The starting design was a 92-residue minibinder against a bacterial HEAT repeat domain-containing protein. Nothing was assayed: all structures and effects on binding were model predictions.

Target: MKTTLSAALICLFLSTPAMSRPLDPAPLDASQFNLGLVGFAGEISPAERHLEAMLRRPEANAVLLSVIDDPRRSPVAKLYALCGLKRMGSGGYEAALVKLRGFEGQVSVMLGDQMFQEDIREAADRIENLECSEGG

Starting design: SPKYKLVEPPPRPYPLPDGSVVVLPINPEYAAKFAAQARPFIEEIVAEFGPMDADEFLRRLKALYRRRGYPPLSEVTLRFAAVLYRRYRAAQ

Co-folded model of the target and the binder:
Amino acid sequence: MKTTLSAALICLFLSTPAMSRPLDPAPLDASQFNLGLVGFAGEISPAERHLEAMLRRPEANAVLLSVIDDPRRSPVAKLYALCGLKRMGSGGYEAALVKLRGFEGQVSVMLGDQMFQEDIREAADRIENLECSEGG
Amino acid sequence: SPKYKLVEPPPRPYPLPDGSVVVLPINPEYAAKFAAQARPFIEEIVAEFGPMDADEFLRRLKALYRRRGYPPLSEVTLRFAAVLYRRYRAAQ
Repeated sequence: MKTTLSAALICLFLSTPAMSRPLDPAPLDASQFNLGLVGFAGEISPAERHLEAMLRRPEANAVLLSVIDDPRRSPVAKLYALCGLKRMGSGGYEAALVKLRGFEGQVSVMLGDQMFQEDIREAADRIENLECSEGG
Repeated sequence: SPKYKLVEPPPRPYPLPDGSVVVLPINPEYAAKFAAQARPFIEEIVAEFGPMDADEFLRRLKALYRRRGYPPLSEVTLRFAAVLYRRYRAAQ
């Protein structure tokens, strides 16, 4: 009786799958808000690749919305989150866009092989009007 | 566009093997990344067309970029690519 109960408890513990790692938005806190091919050899930035990986996870919408509202996340991370919300067709996208349009400050962006400063609100408008179209 | 403000780093000297110096406003970390990435392109162009002067090298590099669909290189980066090519040639 005890041996059977102990084996059942051990099997429950051992038979629960190893939980997948929590979806971590920290890699979105890059130094630059880069979309598309940048640099000499035309590379997708590590932060954009991380965003693409996040979008394959079912919890992406909730995590990206939390980035928008988290005061510890950088403006760059918030812009990547806005891009992700647009790409997935999130119902929270419009509210996130309004929030970013209320921010003051600039972010570094790379256009091809040159670095620029861009107003955060202009970067948000660029996402709305030109970038991050919903993928099928 | 007025919504983008170019960030131009302080100029830095890049000595050439002939003793001359090219001064370029390029971010040193970016320059180091470019130097590592440029070597295969230099080797590809020289393998296809043979050795050439730096002006012809740059024409071939721009053509390669157009064929690959890469974003066009800025004039500063092209001038740095010419420095890298001249160093490559001197080491051959």

The binder's N-terminal loop lay along a target strand, with K5 and V7 pairing backbone to backbone with target Q117 and M115. Its helices and a connecting loop surrounded target F40, an aromatic loop residue, using F34, A38, F41, Y65, L73 and T77. Binder S74 and T77 hydrogen-bonded to target D113.

Each trial was built on and compared with the best design so far, called the reference. Residues below are the binder's unless marked as the target's.

## Trial 1: K5 and A38

K5→Q with A38→Y reduced predicted binding, and the variant could not be placed reliably on the target. K5 had bonded to target Q117 through its backbone, which glutamine could also supply. A38 had sat against target F40, where a tyrosine may not fit, though neither swap was tested alone.

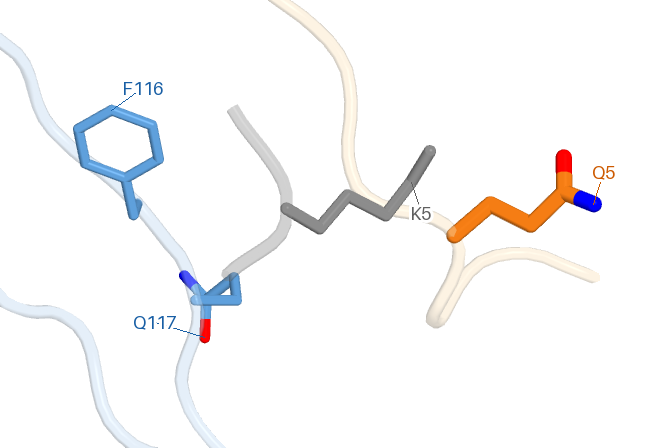
K5→Q overlaid on the reference pose near target F116 and Q117, with the old side chain gray, the new one orange and target residues blue. Dashes in these pictures mark polar contacts in a single prediction; a bond that most other predictions lack is treated as absent in the text.

## Trial 2: Y4 and F34

Y4→R with F34→D outperformed the start in silico and became the reference. Y4 had hydrogen-bonded to target E118 and R126. R4 formed a salt bridge with target E118 and still lay against target L111 and F116, despite the like charge of target R126 nearby. D34 kept contact with target F40, and Q37 gained a hydrogen bond to the backbone of target A41. Charge pairing may have helped, but the swaps shared the credit.

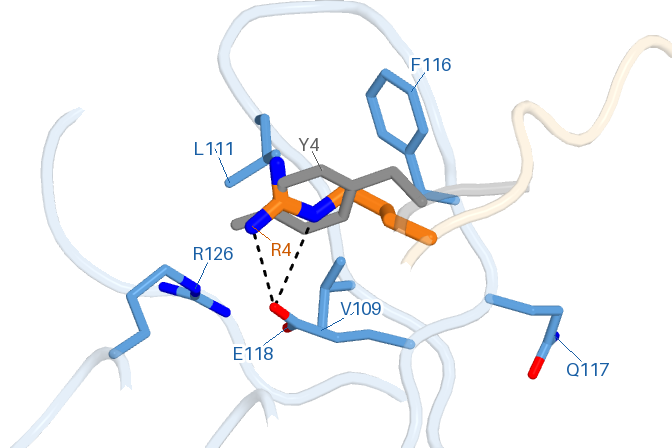
Y4→R among target V109, L111, F116, Q117, E118 and R126.

## Trial 3: Y70

Y70→K gave a large predicted gain and was carried forward. The tyrosine had only grazed target L37 and A41, whereas lysine hydrogen-bonded to the backbone of target A41. Q37 also gained a bond to the backbone of target F40. A flexible hydrogen-bond donor probably reached this loop's exposed carbonyls more easily than a rigid ring could.

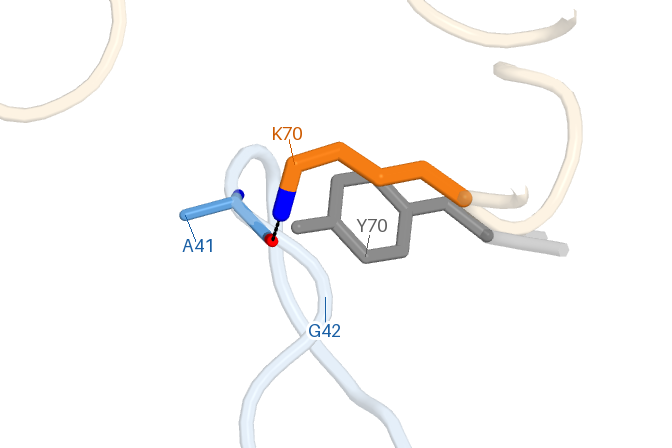
Y70→K beside target A41 and G42.

## Trial 4: L6 and Y65

L6→H with Y65→F underperformed in silico. H6 kept leucine's contact with target F116 and also met target Q114. F65 rested against target F40 but lacked the hydroxyl that had bonded to its backbone. That missing bond was a plausible cause, as was placing a more polar residue against target F116.

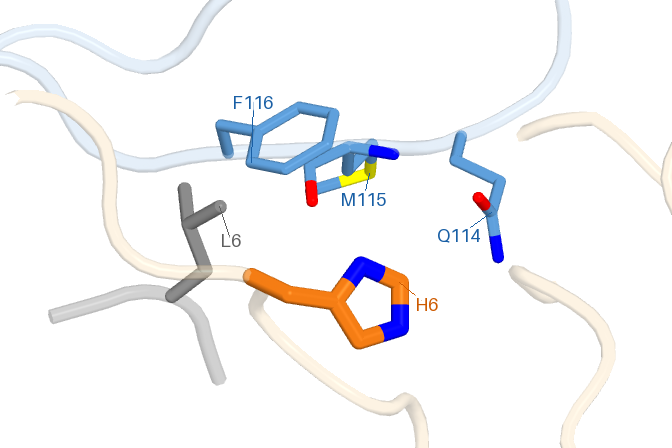
L6→H near target Q114, M115 and F116.

## Trial 5: R4 and Y30

R4→L and Y30→I left predicted binding essentially unchanged. L4 traded the salt bridge for packing against target F116 and E118, and removed the positive charge near target R126; these effects may have offset each other. I30 lost the tyrosine's hydrogen bond to target Q32 and its contact with target M115.

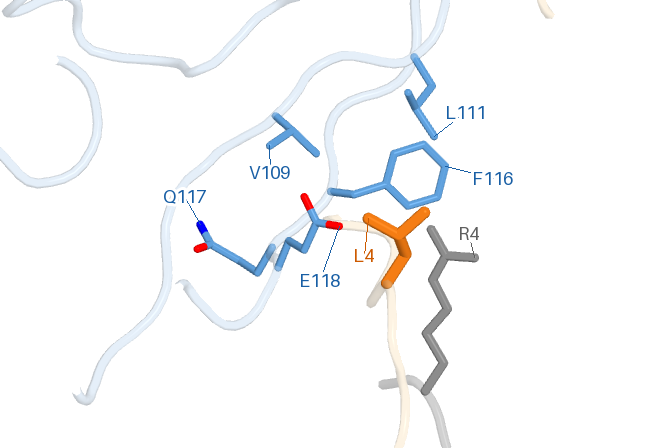
R4→L near target V109, L111, F116, Q117 and E118.

## Trial 6: F41

F41→N brought a predicted loss. Phenylalanine had pressed against target F40, which asparagine hardly reached. A38 also lost that ring, and Q37 lost its bonds to the backbone of target F40 and A41, suggesting a loosened grip on the whole loop. New contacts elsewhere, including a salt bridge from K33 to target E43, did not compensate.

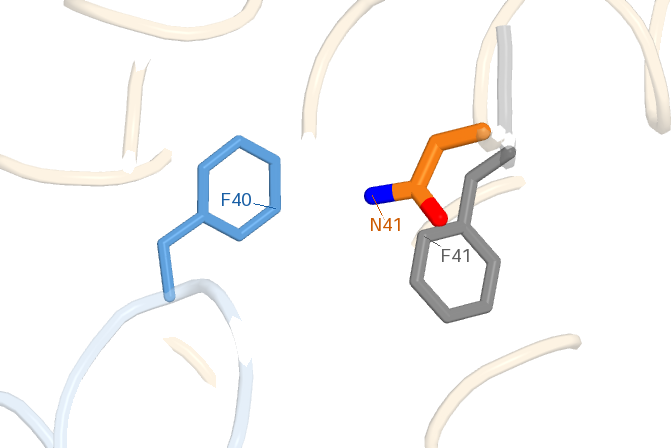
F41→N beside target F40.

## Trial 7: P9 and L73

With P9→D and L73→F, predicted binding stayed about level. Position 9 made no lasting target contact in either form. F73 met target F40 as leucine had but no longer lay against target D113, and F41 lost its packing against target F40. One ring may simply have stood in for another.

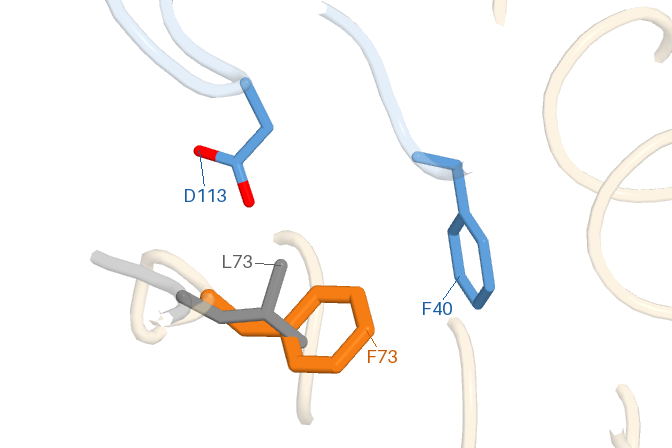
L73→F near target F40 and D113.

## Trial 8: K3 and N27

K3→H with N27→M roughly matched the reference in silico. K3 had only brushed target E122; H3 packed against it and hydrogen-bonded to it, and S1 bonded to it too. M27 gave up a marginal contact with target M115. The added polar bonds may have been worth little at a chain end, where water competes for them.

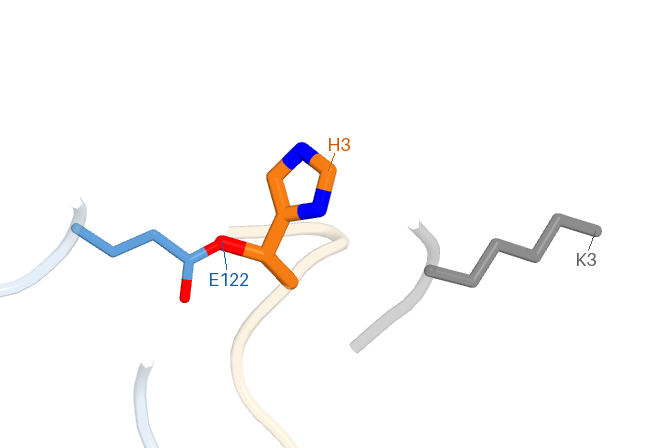
K3→H beside target E122.

## Trial 9: Q37 and F41

Q37→H with F41→Y sharply reduced predicted binding. H37 still lay against target F40 and A41 but made none of glutamine's hydrogen bonds to their backbone, and Y41 scarcely reached target F40. The salt bridge from R4 to target E118 also disappeared. Histidine probably could not reproduce the amide's geometry, though the added hydroxyl at 41 may have contributed.

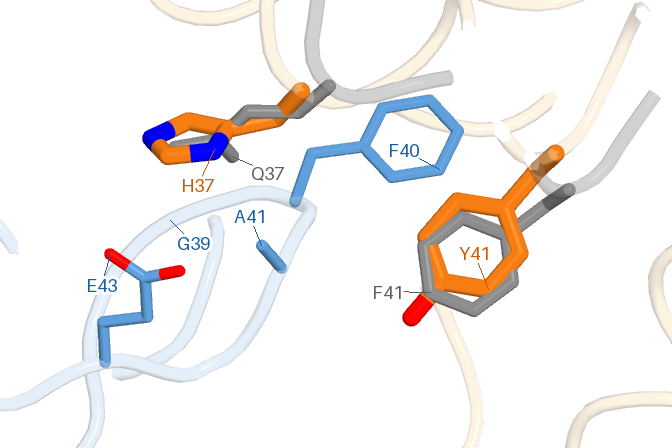
Q37→H and F41→Y near target G39, F40, A41 and E43.

## Trial 10: K3 and P9

K3→R and P9→F produced no clear predicted gain or loss. R3 turned a glancing contact with target E122 into a salt bridge, and F9 reached target M115, where proline had no steady partner. Both pairings were chemically sensible, so the contacts did not explain the flat result.

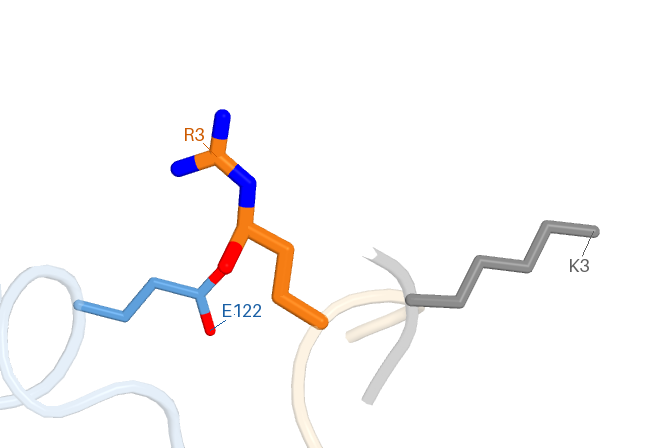
K3→R beside target E122.

## Trial 11: S1

After S1→N, predicted binding was about the same. Neither serine nor asparagine held a stable contact with the target, so exchanging these small polar residues at the chain's tip probably mattered little to the interface.

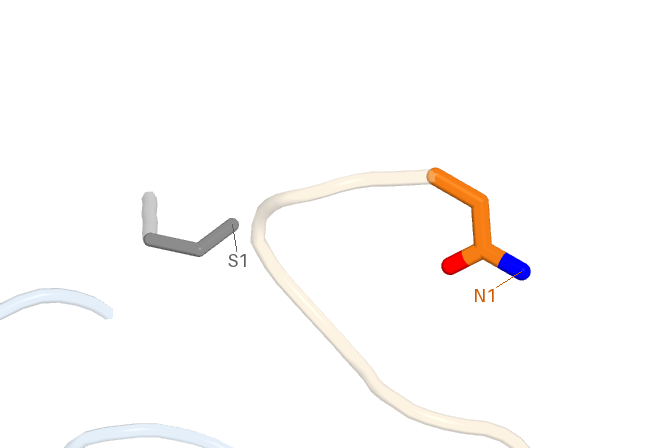
S1→N, with no target residue close enough to draw.

## Trial 12: S1

S1→Y performed on a par with the reference in silico. Unlike serine, tyrosine lay against target R121, E122 and D125 and hydrogen-bonded to the last, while the R4 backbone bonded to target E122. As in trials 8 and 10, extra contact with this target helix brought no evident benefit.

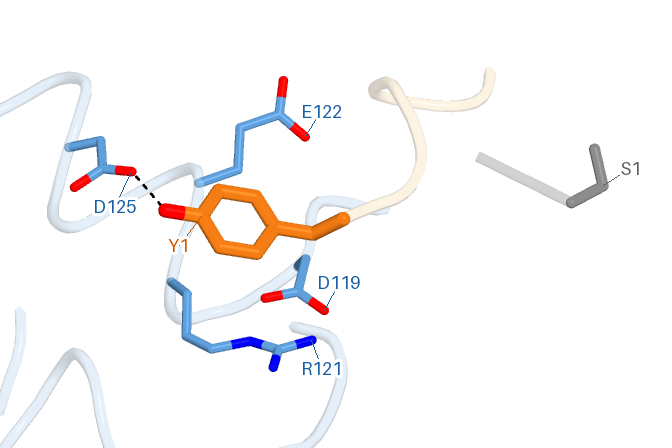
S1→Y near target D119, R121, E122 and D125.

## Trial 13: V7 and Q37

V7→M with Q37→L caused a large predicted loss, and no trustworthy bound arrangement emerged. V7 had rested on target Q117, and Q37 had bonded to the backbone of target F40 and A41. A leucine side chain cannot make those bonds, which suggested a cause without clearing the methionine.

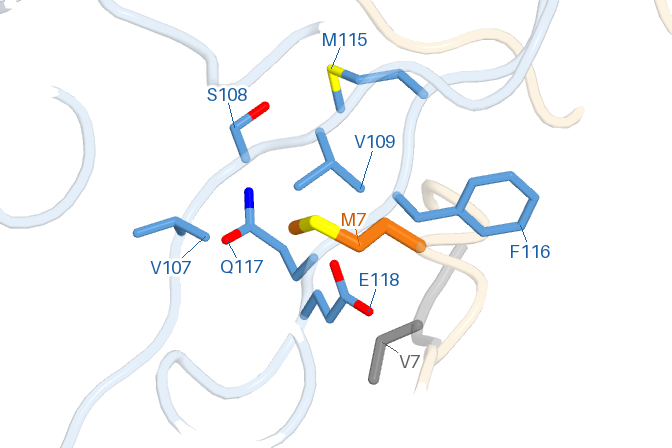
V7→M overlaid on the reference pose, near target residues including V109, M115, F116 and Q117.

## Trial 14: V7 and K70

V7→L with K70→G underperformed by a wide margin in silico. L7 looked well seated, extending valine's contact with target Q117 to target M115 and F116. Glycine, however, lost the lysine's bond to target A41, and Q37 lost its bonds to the same loop. In light of trial 3, removing K70 was the likelier cause.

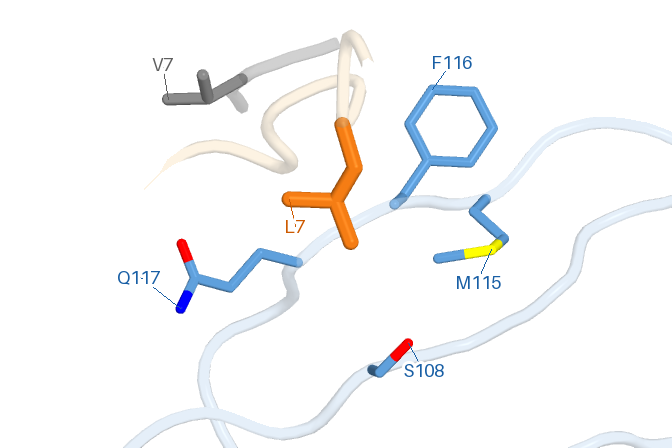
V7→L near target S108, M115, F116 and Q117.

## Trial 15: Y30 and L73

Y30→W and L73→A made little difference to predicted binding. W30 lost the tyrosine's contacts with target Q32 and M115, while A73 left target F40 and only skimmed target D113. K70 exchanged its hydrogen bond for packing against target A41 and G42, and P71 reached target G112. These new contacts may have balanced the losses.

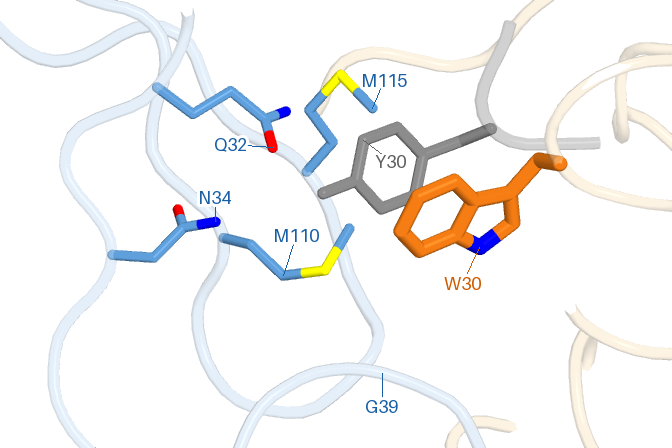
Y30→W near target Q32, N34, G39, M110 and M115.

## Trial 16: D34 and A38

D34→F with A38→V greatly reduced predicted binding and left the binder's placement uncertain. Both replaced residues had touched target F40. Since the starting design had accommodated F34, crowding by the branched valine at 38 seemed the better explanation, consistent with trial 1 although never isolated.

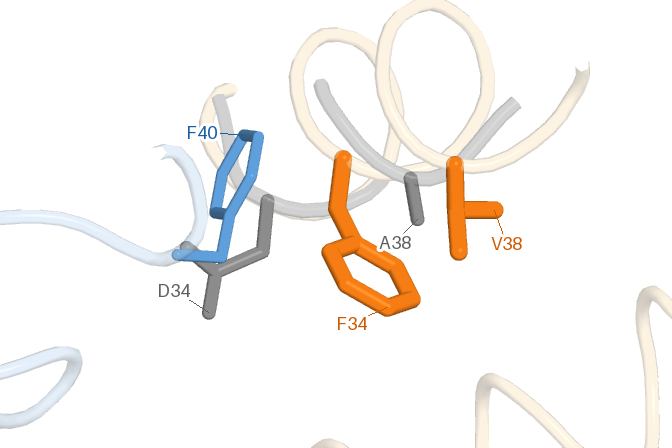
D34→F and A38→V beside target F40.

## Trial 17: L73

A large predicted loss followed L73→V. Leucine had packed against target F40 and D113; valine only grazed the latter. Q37 also lost its packing and hydrogen bond with target F40. Smaller size could not explain this alone, since alanine had been tolerated in trial 15. Valine's branching next to the backbone may instead have distorted the binder's loop.

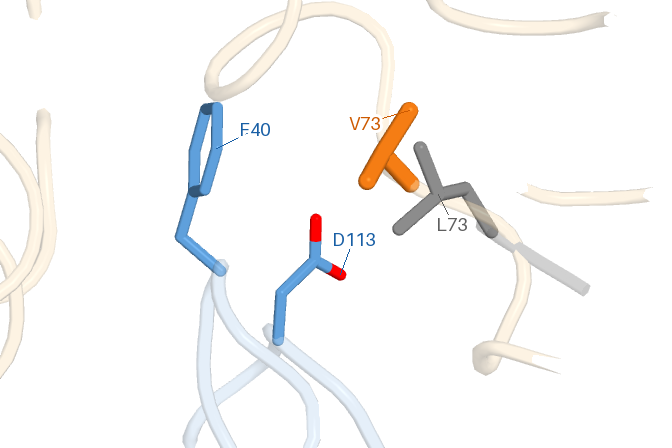
L73→V near target F40 and D113.

## Trial 18: E8 and F41

E8→L with F41→V left predicted binding effectively unchanged. Position 8 had no persistent target contact before or after. V41 lost the ring's contact with target F40, and L73 slipped off target D113. Unlike in trial 6, Q37 kept its bonds, so a nonpolar residue at 41 may have supported the site even without touching the target.

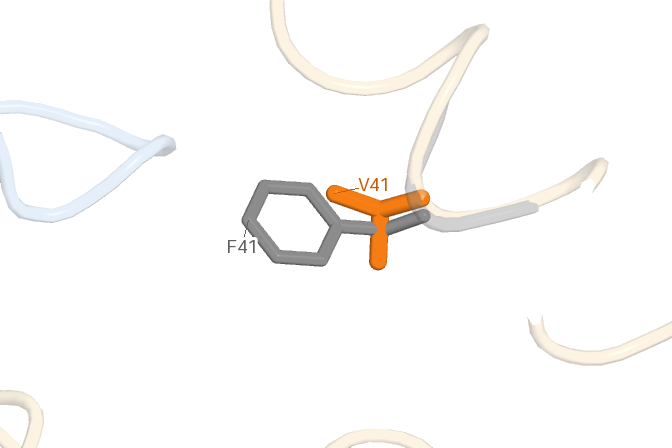
F41→V, with no target residue near enough to show.

## Trial 19: K33 and Y65

K33→Q with Y65→H improved predicted binding, and the variant became the reference. Position 33 had no steady target contact as either residue. H65 preserved the tyrosine's hydrogen bond to the backbone of target F40, while L61 gained contact with target F40 and K70 with target G42. The smaller ring may have let the target loop settle closer, but the swaps were not separated.

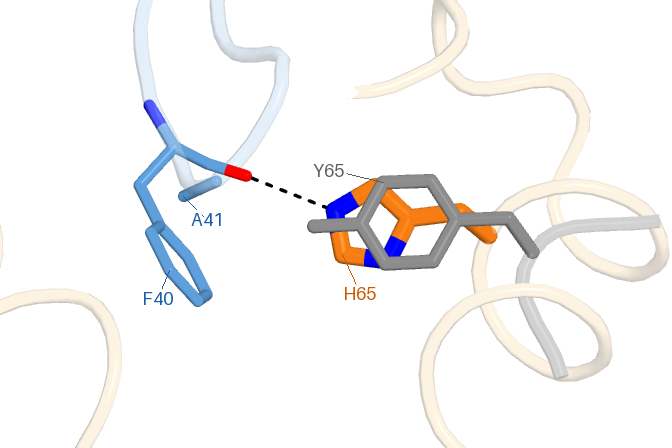
Y65→H beside target F40 and A41.

## The best design and what the predictions favor

The trial 19 variant was the overall best and far outperformed the start in silico. It carried Y4→R, K33→Q, F34→D, Y65→H and Y70→K.

Final design: SPKRKLVEPPPRPYPLPDGSVVVLPINPEYAAQDAAQARPFIEEIVAEFGPMDADEFLRRLKALHRRRGKPPLSEVTLRFAAVLYRRYRAAQ

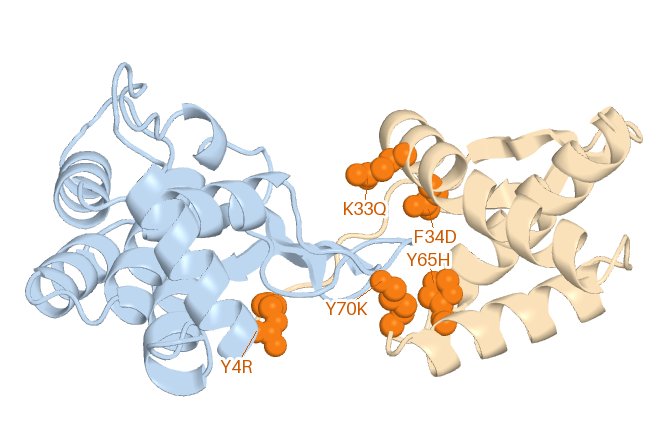
The final complex, with the target pale blue, the binder pale orange and side chains that differ from the start as orange spheres.

The predictions favor a binder that surrounds the ring of target F40 while hydrogen-bonding to the loop backbone around it. That calls for glutamine at 37, a donor such as histidine at 65 and lysine at 70. Around the ring, they favor alanine at 38 and a nonpolar residue at 41, with D34, L61, L73, T77 and A81 completing the enclosure.

The modelled interface also rests on S74 and T77 bonding to target D113, and on backbone pairing of K5 and V7 with the target strand. Position 4 suits a side chain that covers target F116 and E118, as arginine and leucine both did.

Extra contacts from positions 1 and 3 offered no predicted advantage. The predictions argue against valine at 73 and asparagine at 41 and, on the weaker evidence of paired swaps, against enlarging A38, replacing Q37 or removing the donors at 65 and 70. Whenever position 37 lost its bond to the backbone of target F40, predicted binding fell.